The surface of PqqD covered by this nanobody had two parts. One was a pair of strands joined by an acidic loop, and the other was a helical face on which small residues, a tyrosine and a proline lay among glutamates and glutamines. The target, from Acidobacteriaceae, is the peptide chaperone of pyrroloquinoline quinone biosynthesis.

The target sequence was: MIDTSNRVPQLARGCRVQSRNEDETVLLIPEGLLRLKGAAAEILAFVDGQRTVSQITDALQAQYPPEAHAQIAQEVDGFLRSLHQRSVLLFKEA

The starting nanobody was: QVQLVESGGGLVQVGGSLRLSCVVSGSVLSIFRRGWYRQAPGKRREMVADIANDGRTYYAGSVKGRFTISRDNAKKTSYLQMNNVKPEDTGVYYCRLLTKETYWGQGTQVTVSS

Computed backbone of the complex, before any changes:
């Protein structure tokens, strides 16, 4: 498993986040759209092409009690890797 | 303009129950979480409970098993059911709305009398 914690995630060209209502956020991609629920939309709110994966994790953990921190780290890593595998997200050097 | 309005606070006897409500008014998008915090005199504001848009919940250890957070998205409302209240639950309770920004309500006083 490649360690991306010091890399900077960035949405690929042609992909963008769109809020459709209070509780629905989608990721627009060339193939269509992905509905984002739970932590996914919150994670993408911190994907700005400047924060590293580690910095995104820290920012999210600050919003949650300590008991949730391990799960948040796992969700950030897993979600961003899944987008990378779909070629909708790139990892850049810090 | 987004406003959060709490209601349901007041005086409650030790061991009693109270239900707080928080209604969101105005237009807001991308709500990630709705939560409840509280602040006792001379202490920092602390998290009590949170609920994400997928229904996952978290509770502070001091209220776990006694308090329940819930939401009704159609009414744009979150609830905090407080059961078996203790004197240490006394404080001002604030609802929180987490979007790209954080929004707070004005606070509602809960006083637990012995």
């Amino acid at each position: 498993m490649i360690d991306t914690s010091n890399r900077v995630p960035q949405l690929a060209r042609g992909c963008r986040v769109q809020s459709r209502n209070e509780d629905e956020t989608v990721l627009l991609i060339p193939e269509g759209l992905l509905r984002l629920k739970g932590a996914a939309a919150e994670i993408l709110a911190f994907v700005d092409g400047q924060r590293t994966v580690s910095q995104i994790t820290d920012a999210l953990q600050a919003q949650y009690p300590p008991e949730a921190h391990a799960q948040i780290a796992q969700e950030v890593d897993g979600f961003l890797r899944s987008l990378h595998q779909r070629s909708v997200l790139l990892f850049k050097e810090a | 303009q987004v406003q959060l309005v709490e209601s349901g606070g007041g005086l409650v006897q030790v061991g009693g129950s109270l239900r707080l409500s928080c209604v969101v008014s105005g237009s807001v998008l991308s709500i990630f979480r709705r939560g409840w915090y509280r602040q006792a005199p001379g202490k920092r504001r602390e998290m009590v409970a949170d609920i994400a848009n997928d229904g996952r919940t978290y509770y502070a250890g001091s209220v776990k098993g006694r308090f329940t957070i819930s939401r009704d998205n159609a009414k744009k409302t979150s609830y905090l059911q407080m059961n078996n209240v203790k004197p240490e639950d006394t404080g001002v309770y604030y609802c929180r709305l987490l979007t790209k920004e954080t929004y707070w309500g004005q606070g509602t006083q809960v006083t637990v009398s012995s």

All structures were computed, and every verdict on binding was a prediction from the modelled interface, not a measurement. Numbering is sequential along each chain and follows no antibody scheme. Each variant carried substitutions in the binder and was compared with the parent sequence, the best design up to that point.

The first variant combined Arg34Tyr, Arg56Asn and Tyr58Leu and was predicted to be very harmful. It gave no reliable pose. The replaced arginines had formed salt bridges with target Asp23 and Glu75, and Tyr58 had rested on target Pro65, so any of three losses could have mattered.

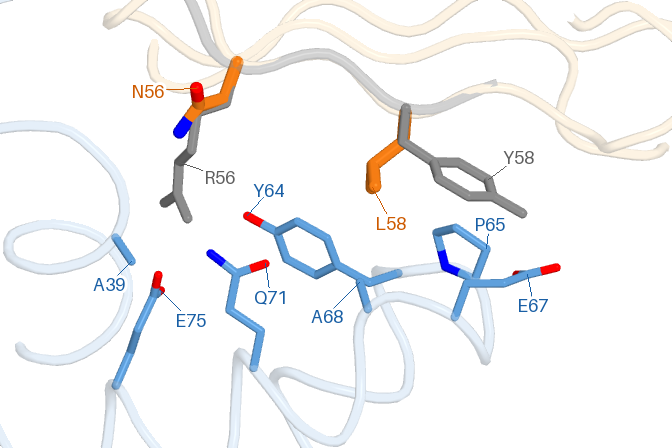
Tyr58Leu and Arg56Asn on the parent pose near target Pro65 and Glu75, with old side chains gray, new ones orange and target residues blue. Only one of the repeated predictions is pictured each time, with dashes for its possible hydrogen bonds; some don't hold up in repeat predictions, and the text doesn't count them.

With Ile31Lys, Tyr58Met and Thr102Ser, the modelled interface deteriorated sharply. Binder Ile31 had lain against target Glu22, whereas Thr102 only grazed target Gln63. The new contacts could not be established, although flexible chains at 31 and 58 may have packed less well.

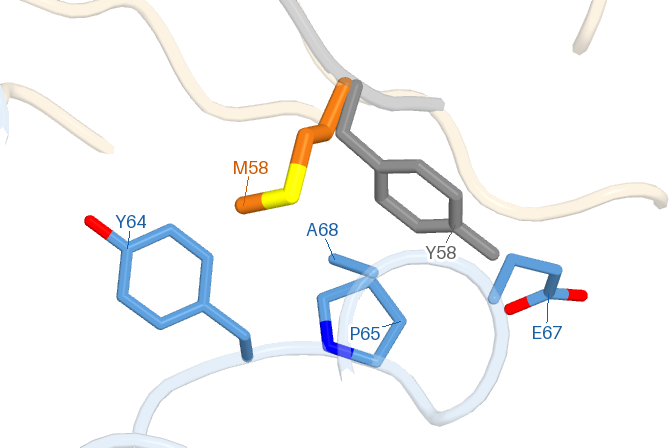
Tyr58Met on the parent pose, beside target Tyr64 and Pro65.

Ala52Arg, Arg56Gln and Arg96Gln were together predicted to stabilize the complex greatly. In CDR2, Ala52 had made no lasting contact, but Arg52 lay along target Gly38, Ala39 and Tyr64 and took over the salt bridge to Glu75. Gln56 hydrogen-bonded to target Gln71 instead, while position 96 lost its bond to target Gln63. Arg52 plausibly helped by supplying both packing and charge, although it was not tested alone. This variant became the parent sequence.

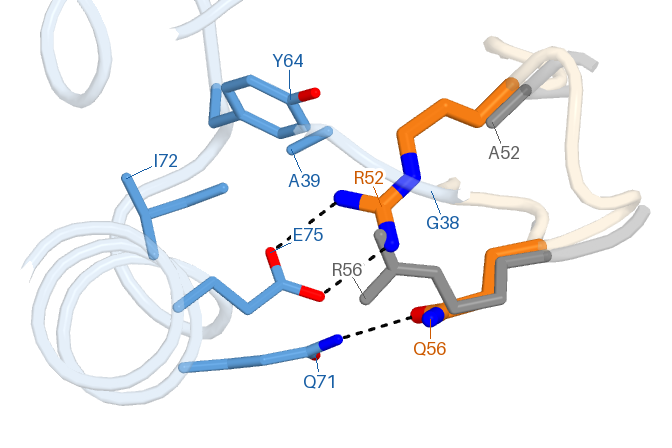
Ala52Arg and Arg56Gln among target Gly38, Tyr64, Gln71 and Glu75.

The CDR1 substitutions Ser30Gly, Ile31Leu and Phe32Lys were predicted to be strongly destabilizing. Two positions exchanged partners: Leu31 moved onto target Ala41 and Glu42, formerly covered by Phe32, and Lys32 turned toward target Glu22. The binder also lost hydrogen bonds to target Thr25 and Tyr64 and the salt bridge to Asp23, suggesting a broadly disturbed loop.

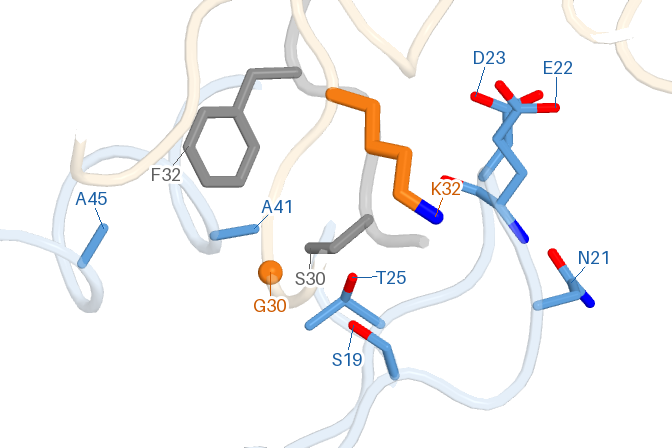
Ser30Gly and Phe32Lys with target Ser19, Glu22, Thr25 and Ala41.

Ser30Arg, Phe32Trp and Asp54Glu caused a large deterioration of the modelled interface, leaving no dependable pose. All three enlarged side chains that had met small target residues (Thr25, Ala41 and Ala45, and Gly38, respectively), so crowding was a possible cause.

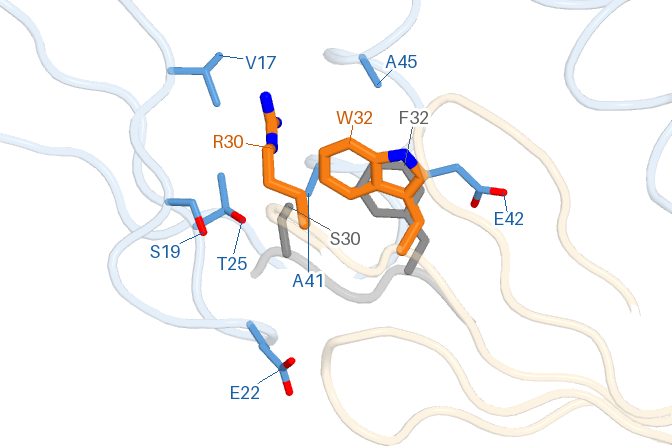
Phe32Trp and Ser30Arg near target Thr25, Ala41 and Ala45.

Tyr58His alone was predicted to be highly harmful. The tyrosine had covered target Tyr64, Pro65 and Ala68. The variant could not be placed confidently, but a smaller, more polar ring probably suited this largely nonpolar patch poorly.

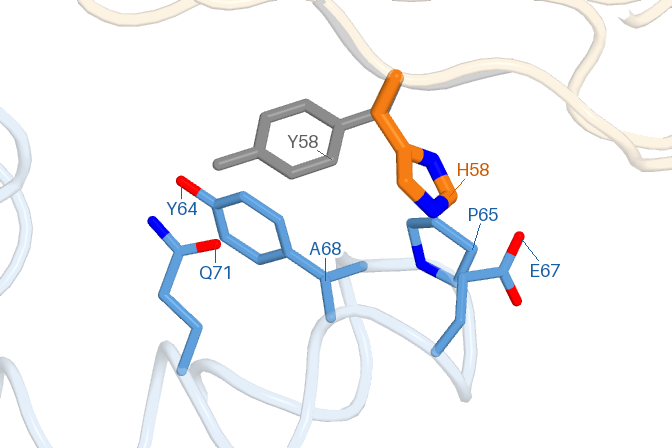
Tyr58His on the parent pose, facing target Tyr64, Pro65 and Ala68.

At the adjacent position, Tyr59Gln was predicted to destabilize the complex severely, and no credible pose emerged. Tyr59 had only brushed target Glu67, so its contacts did not explain the result.

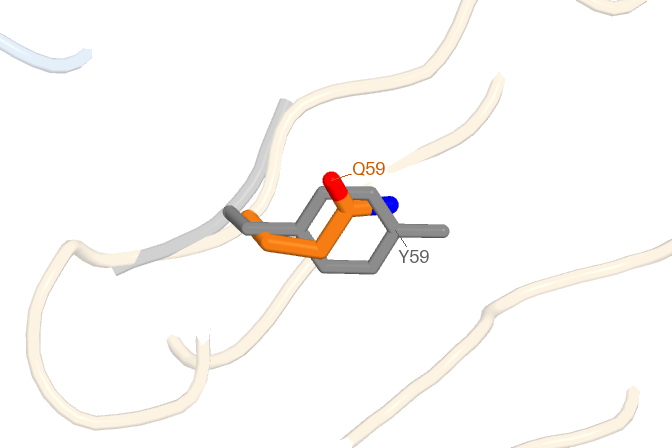
Tyr59Gln on the parent pose, with no target residue close enough to draw.

When Arg33Tyr was introduced, the modelled interface deteriorated greatly. In the parent sequence, Arg33 had paired with target Glu42, hydrogen-bonded to the Gln63 backbone, and both bonded to and leaned on Tyr64. The variant's pose was uncertain, but a neutral ring could presumably replace neither the charge nor the multiple hydrogen-bond donors of arginine.

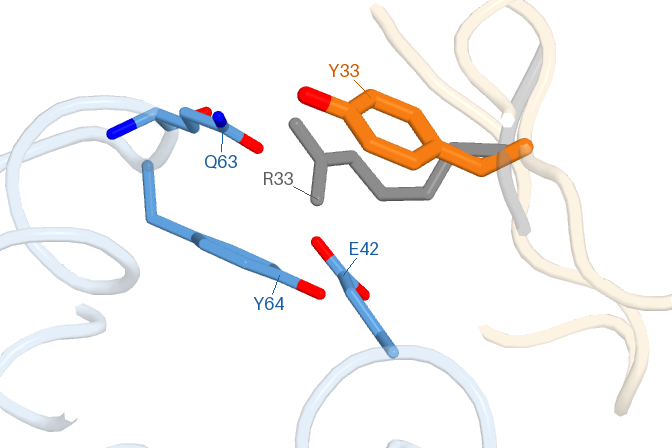
Arg33Tyr on the parent pose, with target Glu42, Gln63 and Tyr64.

Phe32Tyr was predicted to be harmless but brought no clear gain and was not retained. The ring still lay on target Ala41 and Glu42, although it no longer met Ala45, and the added hydroxyl found no hydrogen-bond partner on the target.

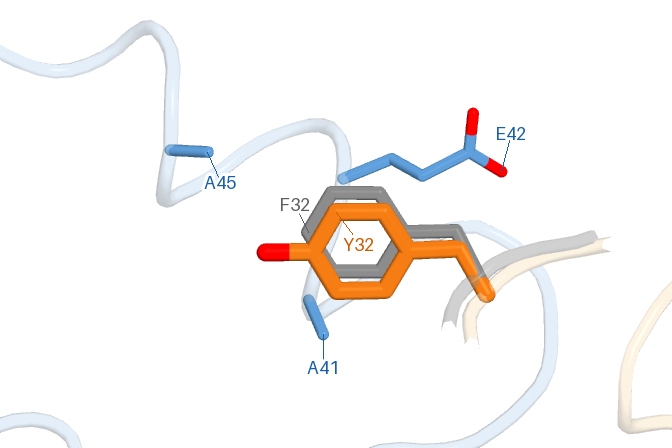
Phe32Tyr against target Ala41, Glu42 and Ala45.

Combining Leu29Gln, Phe32Leu and Tyr58Phe was predicted to be harmful. Phe58 preserved the tyrosine's packing, and Gln29 gave up contact with target Ser19 while gaining a bond to the Asn21 backbone. Leu32 lost target Ala45, but so had the harmless Tyr32, making that loss an insufficient explanation. Removal of the aromatic ring at 32 may have contributed.

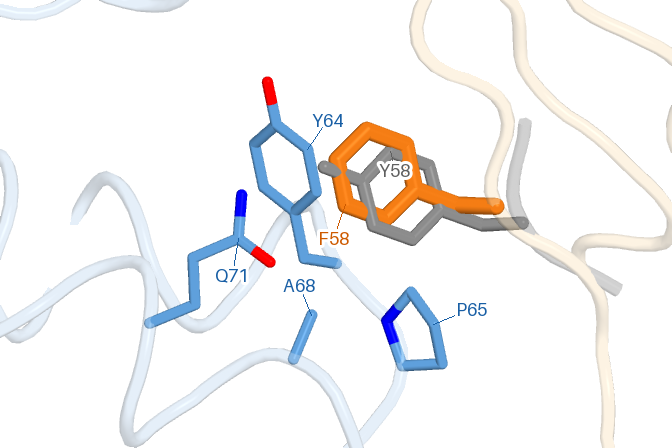
Tyr58Phe beside target Tyr64, Pro65 and Ala68.

Arg52Phe, Gln56Thr and Tyr58Glu were predicted to destabilize the complex greatly. No trustworthy pose was obtained. The substitutions removed the partners of target Glu75 and Gln71 and put a carboxylate where a ring had covered target Pro65, probably a poor match for a nonpolar patch with acidic neighbours.

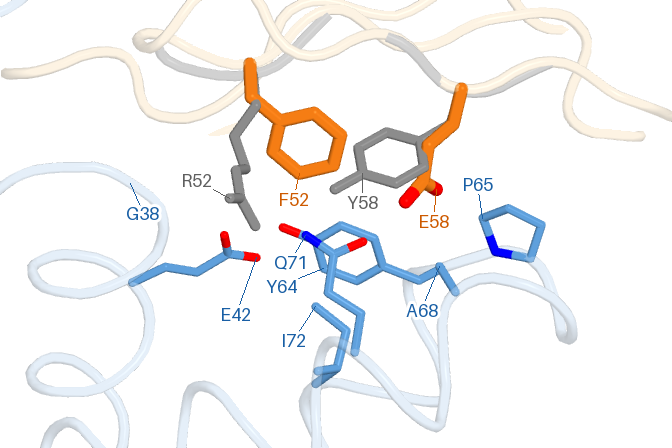
Arg52Phe and Tyr58Glu on the parent pose, near target Gly38, Tyr64 and Pro65.

With Ser30Tyr, Arg52Ser and Leu98Gln, the modelled interface deteriorated. The binder adopted a different pose, in which position 30 left target Asn21 and Thr25 for the patch around Pro65 and hydrogen-bonded to Glu67. Neither Ser52 nor Gln98 kept a steady contact, and the new packing apparently did not compensate.

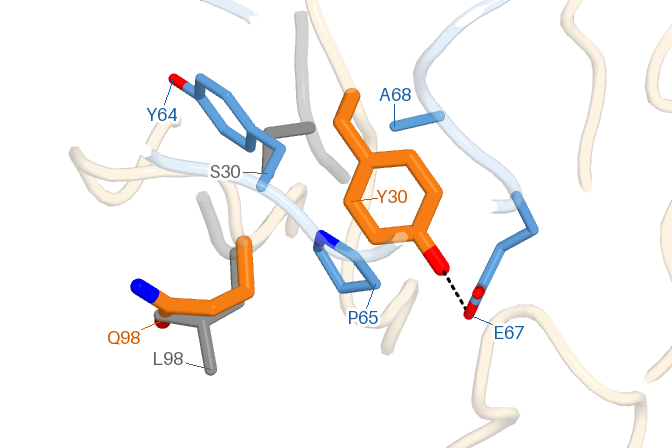
Ser30Tyr and Leu98Gln with target Tyr64, Pro65 and Glu67, the old binder overlaid on the new pose.

Leu29Lys, accompanied by the reversions Arg52Ala and Gln56Arg, was predicted to be very harmful. The pose was unresolved. Alanine could not have reproduced the reach of Arg52 to target Tyr64 and Glu75, although replacing Leu29, which had lain on target Ser19 and Asn21, may also have mattered.

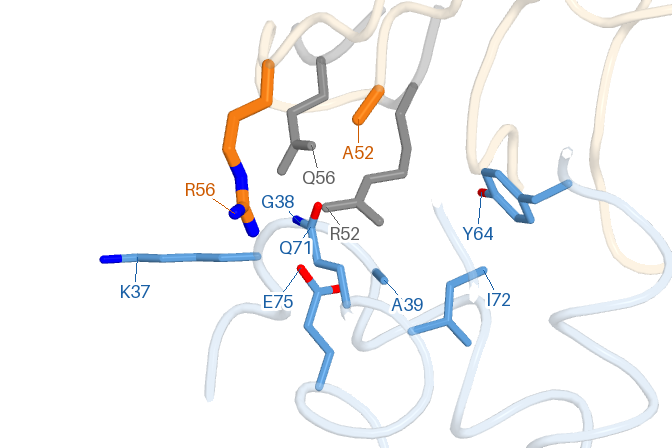
Arg52Ala and Gln56Arg near target Tyr64, Gln71 and Glu75.

Ser30Asn, Ile31Leu and Arg52Ala made the modelled interface much worse and left the binder without a convincing placement. The replaced residues had engaged both the target's Asn21 to Thr25 segment and its helical face, so the cause could not be assigned to either.

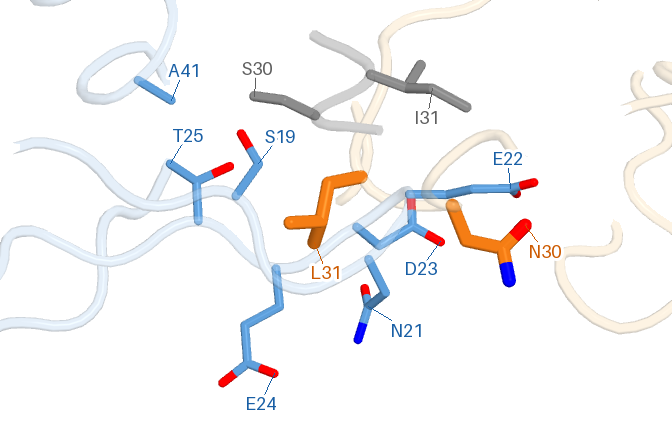
Ser30Asn and Ile31Leu on the parent pose, beside target Asn21, Glu22 and Thr25.

For Val28Lys, Ser30His and Arg33Val, the prediction was a large destabilization, with no reliable pose. Valine could not form the salt bridge of Arg33 to target Glu42, consistent with the Arg33Tyr result. The contacts of Val28 with target Glu22 and of Ser30 with target Thr25 may have suffered too.

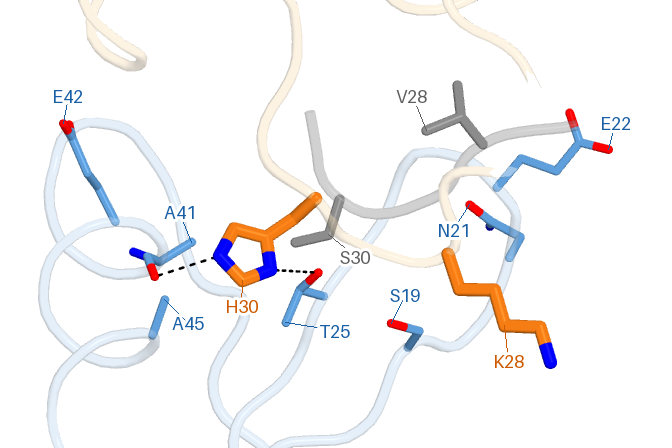
Ser30His and Val28Lys near target Ser19, Glu22 and Thr25.

The single substitution Tyr58Trp was predicted to be helpful and was carried forward. The indole kept the contacts with target Tyr64, Pro65 and Ala68 and extended to Glu67. Elsewhere, binder Asn53 gained a hydrogen bond to the target Gly38 backbone, while Arg34 lost its salt bridge to target Asp23. Taken with Tyr58His, this suggested that the patch favored a broad, mostly nonpolar ring.

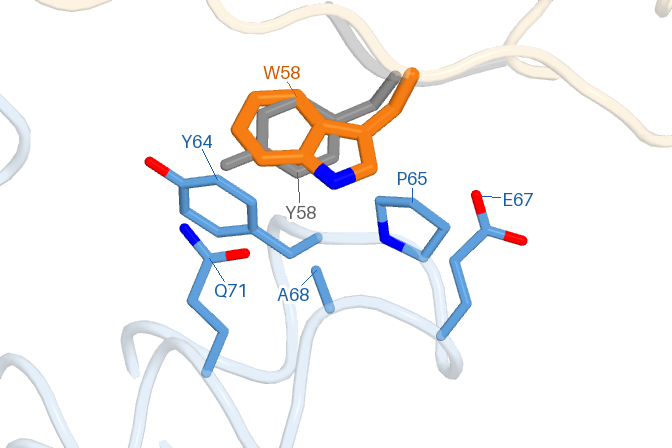
Tyr58Trp over target Tyr64, Pro65, Glu67 and Ala68.

After Leu29Gly, Ile31Val and Leu98Ser, the modelled interface improved, and all three entered the parent sequence. Gly29 largely withdrew from target Ser19 and Asn21, Val31 retained the packing and backbone hydrogen bond with target Glu22, and Ser98 remained peripheral. Binder Arg34 gained a salt bridge to Glu22, whereas Ser30 and Arg33 lost bonds to the target backbone. Smaller residues may have let CDR1 settle differently, but these mixed changes offered no clear explanation.

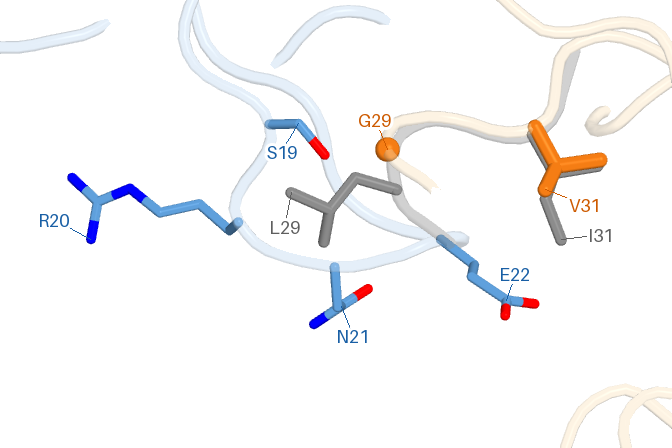
Leu29Gly and Ile31Val alongside target Ser19, Asn21 and Glu22.

Gly29Leu, Val31Ile and Trp58Pro were predicted to be severely harmful, and the complex could not be modelled with confidence. Because the first two restored residues of earlier parents, suspicion fell on proline, which removed the indole from target Tyr64, Pro65 and Ala68 and may have distorted the binder backbone.

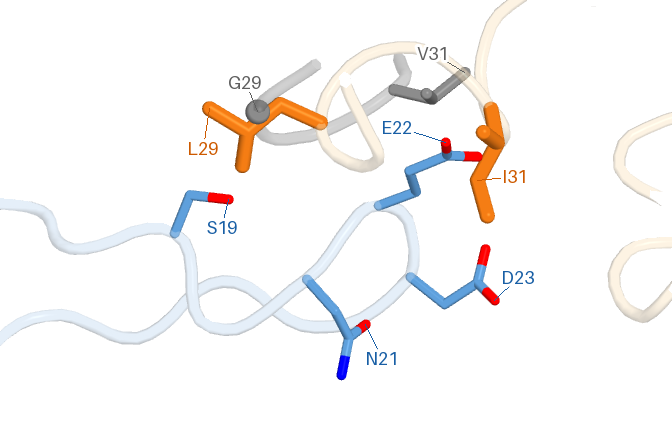
Gly29Leu and Val31Ile on the parent pose, near target Asn21 and Glu22.

Gly29Glu, Asp54Asn and Tyr59Arg were predicted to destabilize the complex. Asn54 still met target Gly38, and the other two positions remained marginal. Elsewhere, binder Arg52 lost its packing on target Tyr64 and Gln56 its bond to target Gln71, although binder Met47 and Asp50 gained contacts with Tyr64. The harm may therefore have been indirect, or have reflected a new negative charge near the acidic loop.

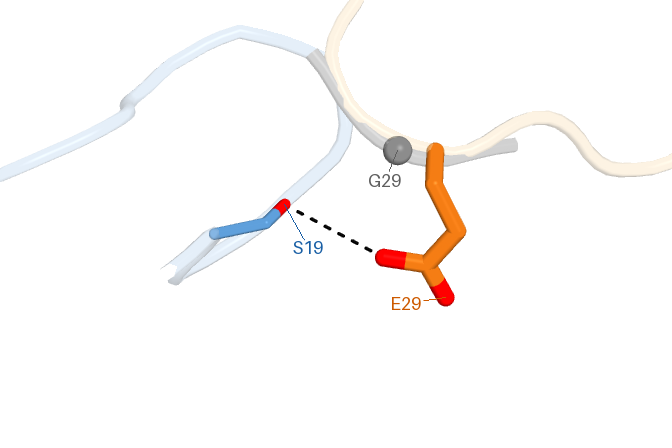
Gly29Glu beside target Ser19.

The best design thus carried Leu29Gly, Ile31Val, Ala52Arg, Arg56Gln, Tyr58Trp, Arg96Gln and Leu98Ser, and its modelled interface was confident and far better than that of the starting nanobody. Its sequence was: QVQLVESGGGLVQVGGSLRLSCVVSGSVGSVFRRGWYRQAPGKRREMVADIRNDGQTWYAGSVKGRFTISRDNAKKTSYLQMNNVKPEDTGVYYCQLSTKETYWGQGTQVTVSS

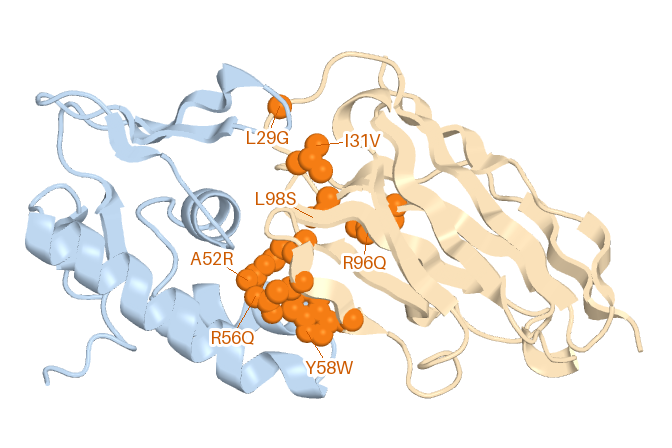
The final complex, with the target pale blue, the binder pale orange and side chains differing from the start as orange spheres.

Overall, the predictions favored an interface carried by CDR1 and CDR2, with little from CDR3. On the helical face, they favored arginines at binder positions 33 and 52, which paired with target Glu42 and Glu75 and both packed against Tyr64. Position 58 was best served by a large aromatic residue, preferably tryptophan, over target Tyr64, Pro65 and Ala68, and position 32 by phenylalanine or tyrosine against target Ala41 and Glu42. Small residues at 29 to 31, including a hydrogen-bonding Ser30, suited the strands and acidic loop, and Gln56 suited target Gln71, although these preferences came only from combined substitutions. The predictions argued against removing either arginine, shrinking or charging the side chain at 58, or enlarging Ser30. They also called for caution at binder Tyr59, where glutamine was costly even though the position scarcely touched the target.